# A nanobody on the strand surface of a Kribbella GntR regulator

The binder covers a group of strands and neighbouring loops on a DNA-binding GntR family transcriptional regulator from Kribbella, whose sequence here may represent a single domain. The surface offers an arginine-rich strand, small hydrophobic patches, an acidic loop and a lysine-bearing loop. All structures and binding outcomes described here are computed, and none is measured.

Target: MVRRRVMLIDDQAVELTDSYYPSKIASGTGLATAKKIRGGAVTLLAELGYEAGSVQEEISARPPTTDESAALDLADGEWVLILSRLIRTTAGEPLEMSIMTMTANGRRLRYQVSS

Starting nanobody: QVQLQESGGGLVQAGGSLRLSCAASGNVFSIRATGWYRQAPGKERELVASIGNDGNTNYADSVKGRFTISRDNAKNTVYLQMNSLKPEDTAVYYCAASTYGFDTTKPVSARHFKYWGQGTQVTVSS

Here is the predicted structure of the unmutated complex.
Amino acid sequence: MVRRRVMLIDDQAVELTDSYYPSKIASGTGLATAKKIRGGAVTLLAELGYEAGSVQEEISARPPTTDESAALDLADGEWVLILSRLIRTTAGEPLEMSIMTMTANGRRLRYQVSS
Amino acid sequence: QVQLQESGGGLVQAGGSLRLSCAASGNVFSIRATGWYRQAPGKERELVASIGNDGNTNYADSVKGRFTISRDNAKNTVYLQMNSLKPEDTAVYYCAASTYGFDTTKPVSARHFKYWGQGTQVTVSS
């Protein structure tokens, strides 16, 4: 099951998000309705007993597809940043796979690791 | 591909009501949001109302309390119930659909919608 969303800042599309959920989990939850989920999909799944245990992220860049270029209103020659996020349960099972496609111009991905 | 067909427009006296329908066909399962836009002569196309697959609705301030957007998933049809119509509601009304849900409570401009119907005329006489 896939949920497809676009983030707008001041009516400007800045990110496309495709989120994938295992069919067993999706069919028994509010994820299948495509409703906007208060607190996000991870929060909903936690309330239903599916606790996140680990997160793996991968960042890459490439030229956009025709559909991405249209959806993000990209100029010729602009690239996209891709953030892939895989969330697993505490038992190690896949819970959510997200692919976030972002405008590269002006976008910053910032990570802060606490000690 | 998605095709959209509007119906229900026409001439109505001020204070009256109309119900617009937007029937979707083709790859209807790809639709994540549907909206009604209107354009009066010499004016920009503006949002009237939108509804996401999540059930969230958004209305232009000028129509809040008078118009209601709804969806019948069995018929793949989105409706716009227009009550207490005013002459300034006179416009061509367009149905539009997006393959993305929108992460905003603000009105979304027409440029973010991929599929459009041909439009239906609504004329409100004084």
């Amino acid at each position: 099951m896939v949920r497809r969303r676009v983030m707008l800042i001041d009516d400007q599309a800045v990110e496309l998000t495709d989120s994938y959920y295992p069919s067993k989990i999706a069919s028994g939850t509010g994820l299948a309705t495509a409703k906007k989920i208060r607190g996000g999909a991870v929060t909903l799944l936690a309330e239903l007993g599916y606790e996140a245990g680990s997160v793996q992220e991968e960042i890459s860049a490439r030229p956009p597809t025709t559909d991405e270029s249209a959806a993000l209103d990209l100029a010729d020659g602009e690239w996209v940043l891709i953030l892939s996020r895989l969330i697993r349960t505490t038992a190690g099972e896949p819970l959510e796979m997200s692919i976030m496609t972002m405008t590269a111009n002006g976008r910053r991905l910032r990570y802060q690791v606490s000690s | 591909q998605v095709q959209l067909q509007e119906s229900g427009g026409g001439l109505v006296q001020a204070g009256g009501s109309l119900r617009l329908s937007c029937a979707a066909s083709g790859n209807v399962f790809s639709i994540r949001a549907t909206g009604w836009y209107r354009q009066a002569p010499g004016k920009e196309r503006e949002l009237v109302a939108s509804i996401g697959n999540d059930g969230n609705t958004n209305y232009a301030d000028s129509v809040k309390g008078r118009f209601t957007i709804s969806r019948d998933n069995a018929k793949n049809t989105v409706y716009l119930q227009m009550n207490s119509l005013k002459p300034e509601d006179t416009a061509v009304y367009y149905c539009a659909a997006s393959t993305y849900g929108f992460d905003t409570t603000k009105p979304v401009s027409a440029r973010h919608f991929k599929y459009w119907g041909q439009g239906t005329q609504v004329t409100v006489s004084s």

Numbering is sequential along each chain and follows no antibody scheme. The nanobody's CDR3 loop pairs backbone to backbone with target Arg4 and Val6 and reaches Leu8 and Asp11, while CDR2 meets target Ala34 to Lys36. Substitutions are always in the binder. Each candidate is built from, and compared with, the current lead, initially the starting nanobody.

## 1. Y100W, R111T and H112R

For Y100W, R111T and H112R, the predicted verdict is strongly destabilizing for binding. In the lead's CDR3, Tyr100 hydrogen-bonds to target Arg4, Arg111 forms salt bridges with target Asp11 and Asp73, and His112 rests against target Leu8. Threonine cannot supply those salt bridges, but without a reliable pose the cause remains open.

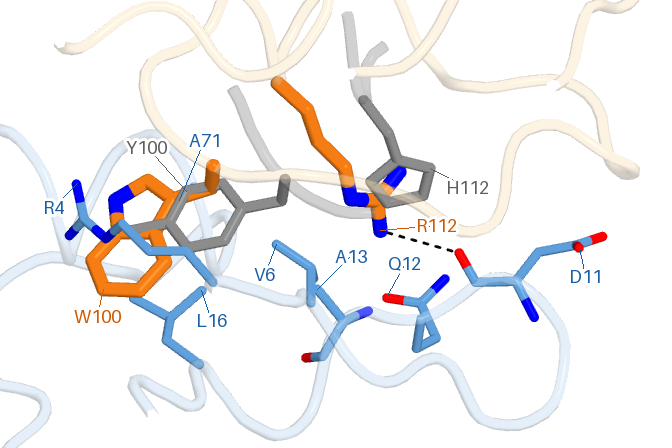
Y100W and H112R are shown with target Arg4, Val6, Asp11 and Leu16, with old side chains gray, new ones orange and target residues blue. Here and below, any dashes link polar atoms that lie close in one sampled model; a bond that most other predictions lack is treated as absent in the text.

## 2. Y100D, F102S and T104N

In the presence of Y100D, F102S and T104N, predicted binding appears greatly diminished. No dependable pose emerges. Binder Tyr100 and Phe102 cover target Val6, Leu16 and Leu8 between them, while Thr104 only grazes Leu8. Exchanging both rings for small polar groups probably sacrifices hydrophobic burial.

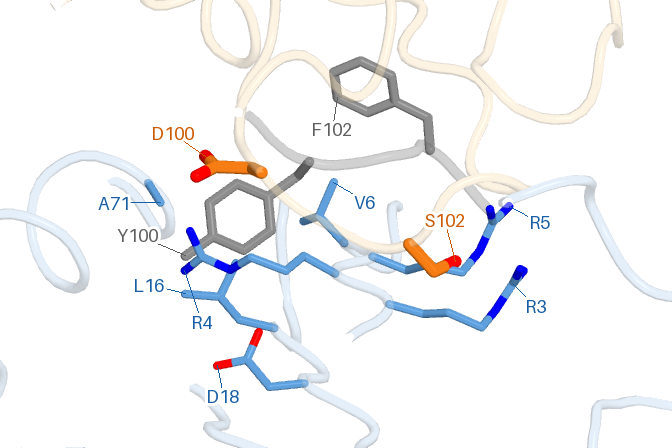
Y100D and F102S, overlaid on the lead's pose, are shown with target Arg4, Val6 and Leu16.

## 3. R32L, D54G and S109E

The R32L, D54G, S109E variant's predicted affinity falls sharply. Its placement is uncertain. Arg32 in CDR1 has little contact to lose, but Asp54 in CDR2 lies against target Lys35 and Lys36, and Ser109 in CDR3 hydrogen-bonds to target Asp11. Glutamate there may repel its intended neighbour.

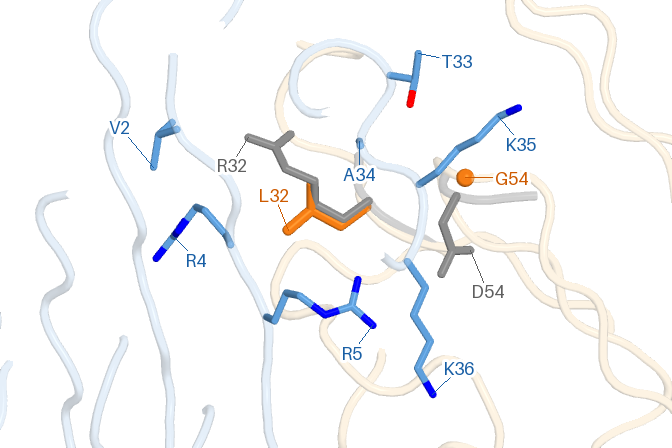
D54G and R32L, overlaid on the lead's pose, are shown with target Val2, Arg4, Lys35 and Lys36.

## 4. R32Y, T99E and Y100R

R32Y, T99E and Y100R together are predicted to stabilize binding. Tyr32 turns a glancing contact into a hydrogen bond to the target's Val2 backbone and packing against Arg3 and Arg4. Glu99 gains a hydrogen bond to target Arg4 through its backbone.

Arg100 keeps the tyrosine's packing, bonds to the target backbone at Arg5 and Thr17, and forms a salt bridge with Asp18. Arginine's long stalk can pack while its tip reaches polar partners, and these combined gains apparently outweigh the like charge of nearby target Arg4. This becomes the current lead.

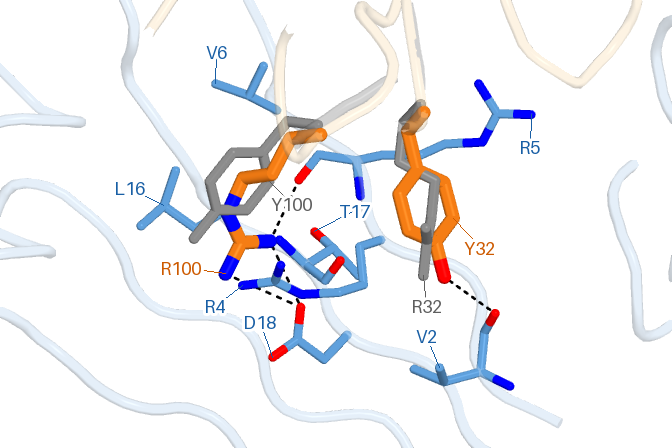
Y100R and R32Y are shown with target Val2, Arg4, Thr17 and Asp18.

## 5. G101N and R111K

With G101N and R111K present, predicted binding appears enhanced. Asn101 keeps glycine's backbone pairing with target Arg4 and Val6. Lys111 gives up arginine's salt bridges and only brushes target Asp11 and Gln12. The contacts do not explain the gain, but both substitutions carry forward.

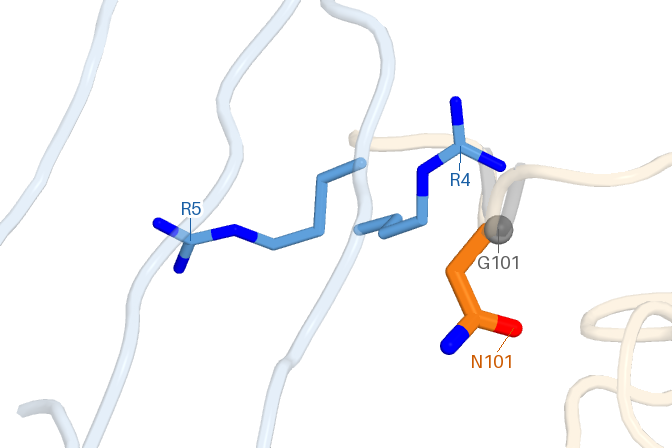
G101N is shown with target Arg4 and Arg5.

## 6. R100W, V108K and S109N

The R100W, V108K, S109N variant's expected affinity drops steeply. No convincing pose is found. Tryptophan cannot reproduce Arg100's salt bridge to target Asp18, lysine puts a charge where Val108 meets target Leu8, and asparagine may disturb Ser109's bonds to target Asp11.

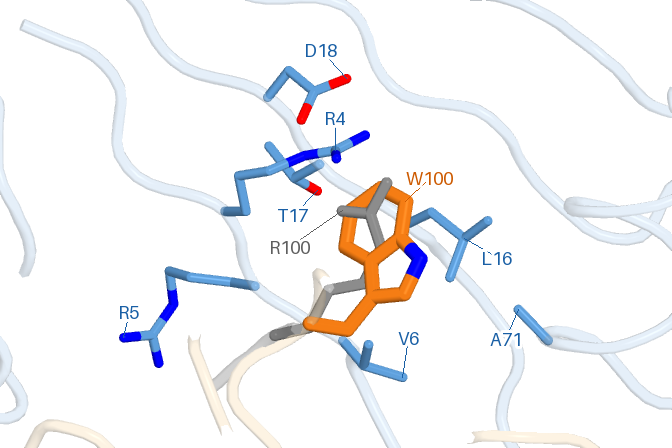
R100W is shown with target Arg4, Leu16, Thr17 and Asp18.

## 7. D54E, G55F and R100D

The modelled verdict on D54E, G55F and R100D is strongly destabilizing. The binder has no trustworthy placement. Aspartate replaces Arg100 with a short acid that could not pair with target Asp18. In CDR2, the larger side chains may upset Asp54's backbone bonds to target Ala34 and Lys36.

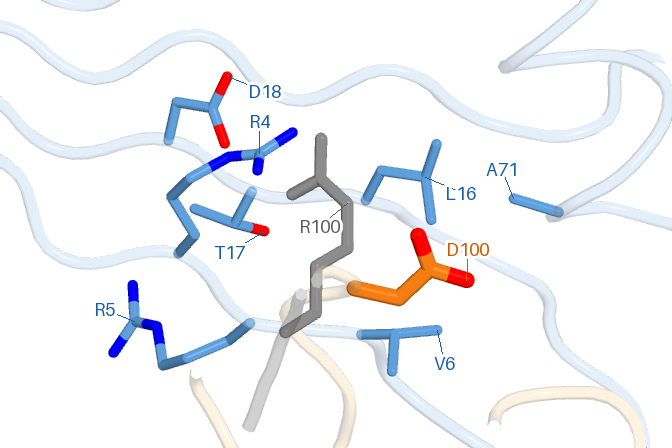
R100D, overlaid on the lead's pose, is shown with target Arg4, Leu16 and Asp18.

## 8. Y32D, N101M and K106N

In the presence of Y32D, N101M and K106N, modelled binding appears much weaker. The pose is unresolved. Aspartate lacks the ring Tyr32 lays against target Arg3 and Arg4, and methionine alters a position that pairs with the target strand. Binder Lys106 only skims target Asp10, making it a less obvious cause.

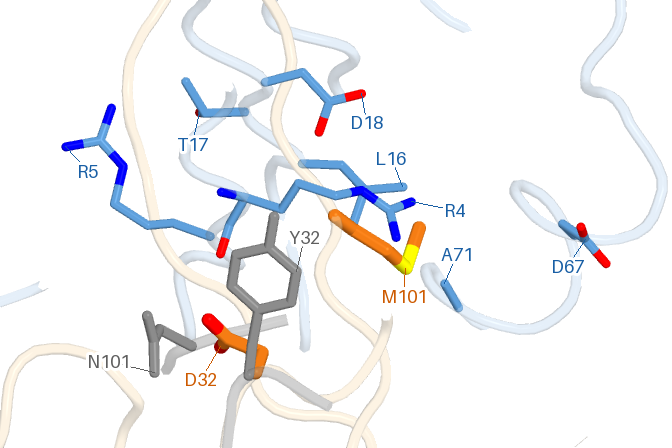
N101M and Y32D, overlaid on the lead's pose, are shown with target Arg4, Arg5 and Asp18.

## 9. Y32Q, R100Y and N101G

The Y32Q, R100Y, N101G variant's predicted affinity decreases. Gln32 keeps only the contact with target Arg4. Tyr100 packs much as arginine does but loses the links to target Thr17 and Asp18, and binder Glu99 loses its backbone bond. Gly101 preserves strand pairing, and binder Lys111 gains a hydrogen bond to target Gln12, evidently too little compensation.

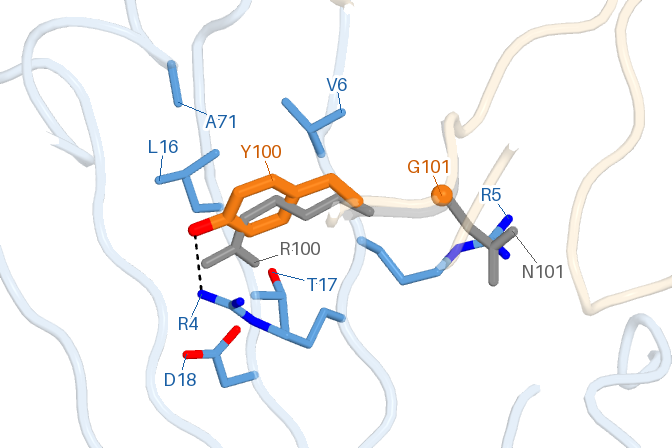
R100Y and N101G are shown with target Arg4, Val6, Thr17 and Asp18.

## 10. F102L and P107E

F102L with P107E is predicted to be strongly destabilizing for binding. Phe102 sits against target Val6 and Leu8, which the smaller leucine scarcely reaches, suggesting that size matters as well as hydrophobicity. Position 107 remains marginal to target Asp11, although glutamate adds a like charge and removes proline's rigidity.

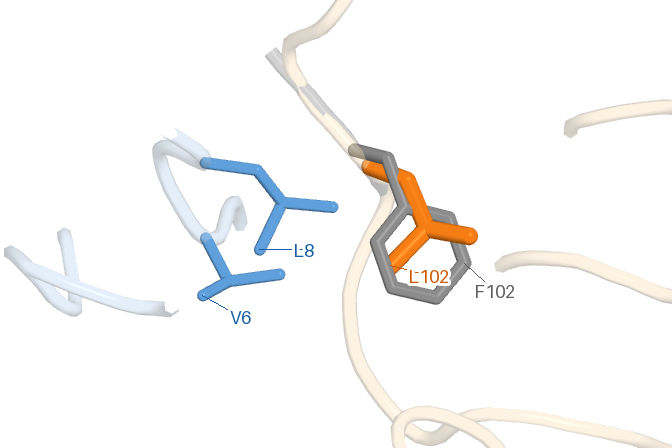
F102L is shown with target Val6 and Leu8.

## 11. Y32R, N101D and H112Y

With Y32R, N101D and H112Y present, predicted binding appears greatly reduced. No reliable complex forms in the model. Arginine replaces Tyr32 beside the target's own Arg3 and Arg4, aspartate adds charge at a strand-pairing position, and tyrosine may fit poorly where His112 meets target Leu8 and Asp11.

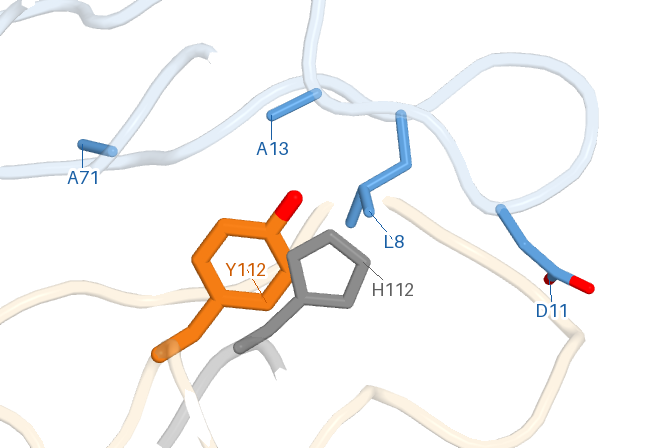
H112Y is shown with target Leu8, Asp11 and Ala13.

## 12. S30R, N53D and N58L

The S30R, N53D, N58L variant's predicted affinity increases. Positions 30 and 58 make no sustained target contact before or after. Position 53 trades packing against target Ala34 for a slight approach to Arg3, whose charge could suit aspartate. Binder Tyr32 gains packing against target Val2, and Asn56 against target Lys36, so the benefit may be indirect. This becomes the current lead.

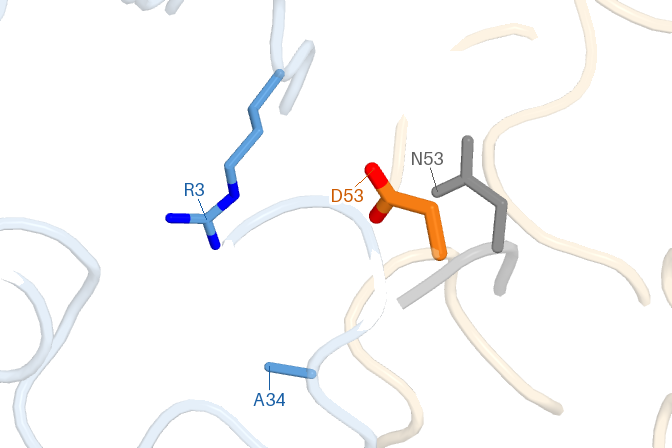
N53D is shown with target Arg3 and Ala34.

## 13. D54K and G55S

For D54K and G55S, the computed verdict is strongly destabilizing. The pose becomes uncertain. Asp54 bonds backbone to backbone with target Lys36, and Gly55 lightly touches Lys35. A lysine may be repelled by this basic loop, while serine could restrict a CDR2 conformation that glycine allows.

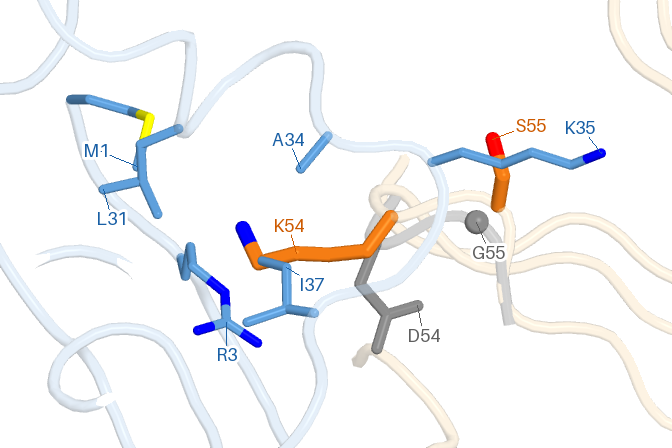
D54K and G55S, overlaid on the lead's pose, are shown with target Arg3, Ala34 and Lys35.

## 14. Y32M, R100Y and V108I

In the presence of Y32M, R100Y and V108I, predicted binding appears diminished. Met32 retains only target Arg4, Tyr100 keeps the packing without arginine's polar bonds, and Ile108 meets target Leu8 more loosely than valine does. Binder Asn56 and Asp103 also lose contact with target Lys36 and Met7, respectively.

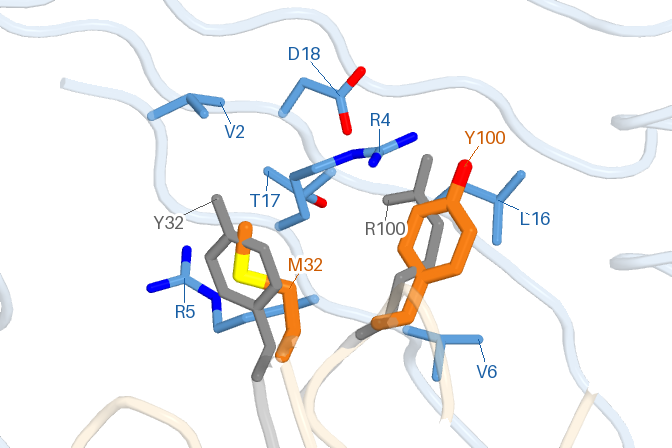
R100Y and Y32M are shown with target Val2, Arg4, Leu16 and Asp18.

## 15. Y32R, R100Y and K111R

The Y32R, R100Y, K111R variant's modelled affinity decreases. Arg111 restores salt bridges to target Asp11 and Asp73, and Arg32 keeps the bond to the target's Val2 backbone. However, position 32 packs less extensively, Tyr100 forfeits target Asp18, and binder Asn56, Glu99 and His112 each lose a contact. Added salt bridges need not improve the whole interface.

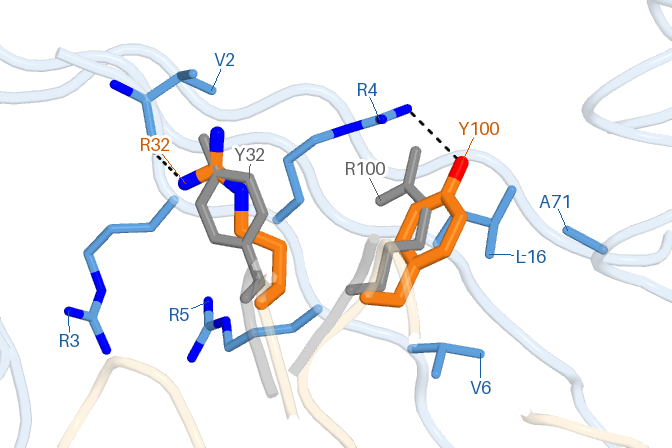
R100Y and Y32R are shown with target Val2, Arg3, Arg4 and Leu16.

## 16. Y32Q and R100Y

Y32Q with R100Y is predicted to destabilize binding severely. Both new residues hydrogen-bond to target Arg4, but their contacts with target Val2, Arg3, Thr17 and Asp18 disappear. Binder Asn56, Glu99 and Asp103 lose contacts too. Candidate 9 shares this pair and suffers less, though its different background prevents a clean comparison.

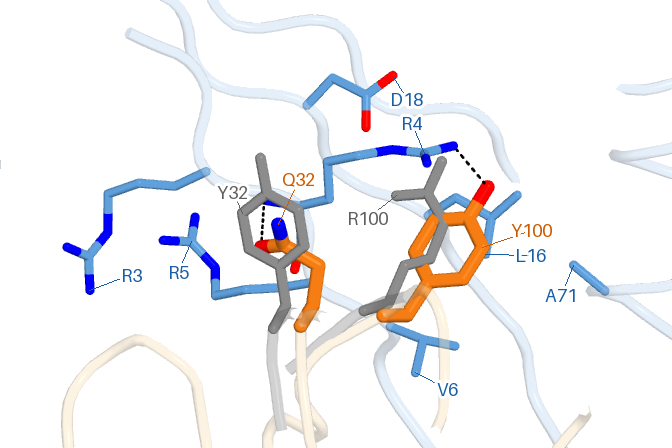
R100Y and Y32Q are shown with target Arg3, Arg4 and Asp18.

## 17. Y32M, N101L and F102L

With Y32M, N101L and F102L present, expected binding appears far weaker. No credible pose remains. The candidate removes the rings covering target Val2 to Arg4 and Val6 to Leu8, and alters the strand-pairing Asn101. The thinner packing in candidates 10 and 14 suggests that both ring losses contribute.

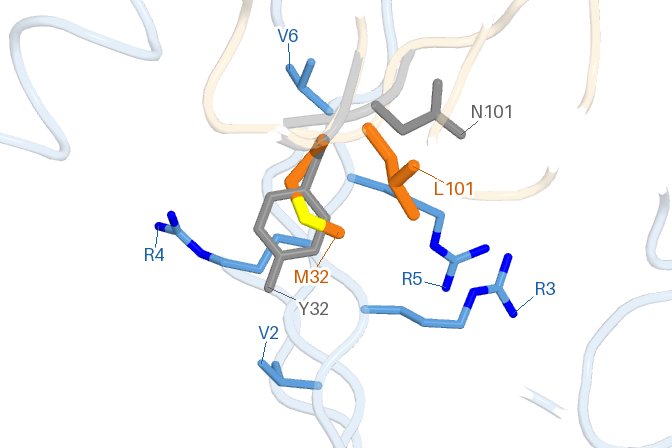
Y32M and N101L, overlaid on the lead's pose, are shown with target Val2, Arg4 and Val6.

## 18. G55L and N101I

The G55L, N101I variant's predicted affinity declines. Ile101 preserves backbone pairing with target Arg4 and Val6, and position 55 merely shifts its light touch from target Lys35 to Ala34. Binder Tyr32 loses packing against target Val2 and Glu99 loses its backbone bond, suggesting that the bulkier residues disturb their surroundings.

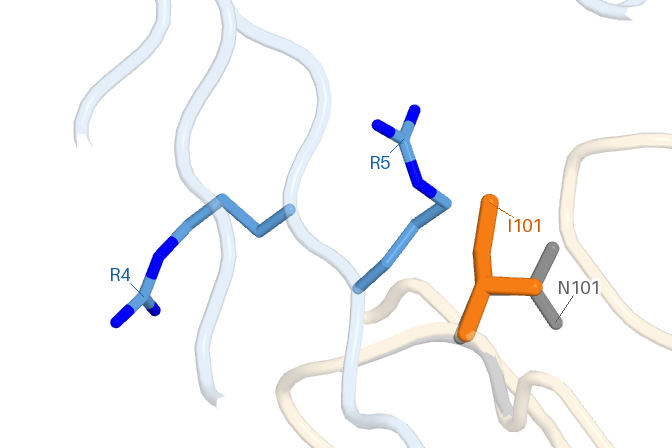
N101I is shown with target Arg4 and Arg5.

## What this target wants from a binder

Candidate 12 is the best design, carrying S30R, R32Y, N53D, N58L, T99E, Y100R, G101N and R111K. Its predicted binding is far better than the starting nanobody's, with moderate confidence in the interface.

Final nanobody: QVQLQESGGGLVQAGGSLRLSCAASGNVFRIYATGWYRQAPGKERELVASIGDDGNTLYADSVKGRFTISRDNAKNTVYLQMNSLKPEDTAVYYCAASERNFDTTKPVSAKHFKYWGQGTQVTVSS

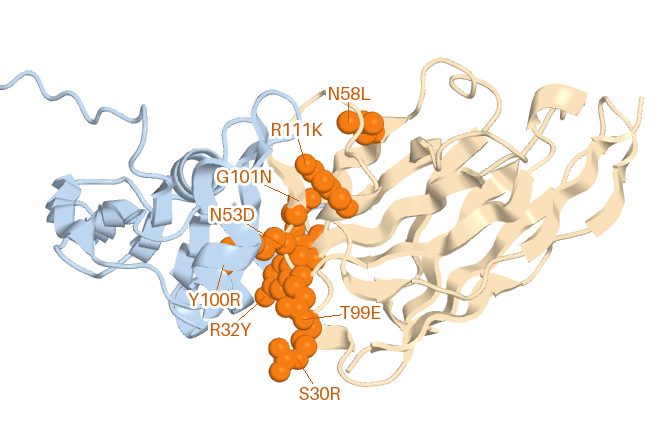
The final complex shows the target in pale blue, the binder in pale orange and side chains that differ from the start as orange spheres.

The predictions favor a CDR3 whose backbone pairs with target Arg4 and Val6, here through Asn101 and Asp103. Position 100 suits arginine, which packs along the strands and reaches target Asp18. Tyrosine at 32 covers target Val2 to Arg4, and phenylalanine at 102 covers Val6 and Leu8. Compact Val108 adds to the Leu8 contact, while polar Ser109 and His112 engage target Asp11. In CDR2, Asp54 and Asn56 meet target Lys36, with glycine retained between them.

The predictions disfavor losing the rings at 32 and 102, aromatics or acids in place of Arg100, large hydrophobic residues at 55 or 101, and like charges facing the target's loops. Salt bridges from position 111 appear dispensable. Because every candidate changes several residues, these preferences are inferences from combinations.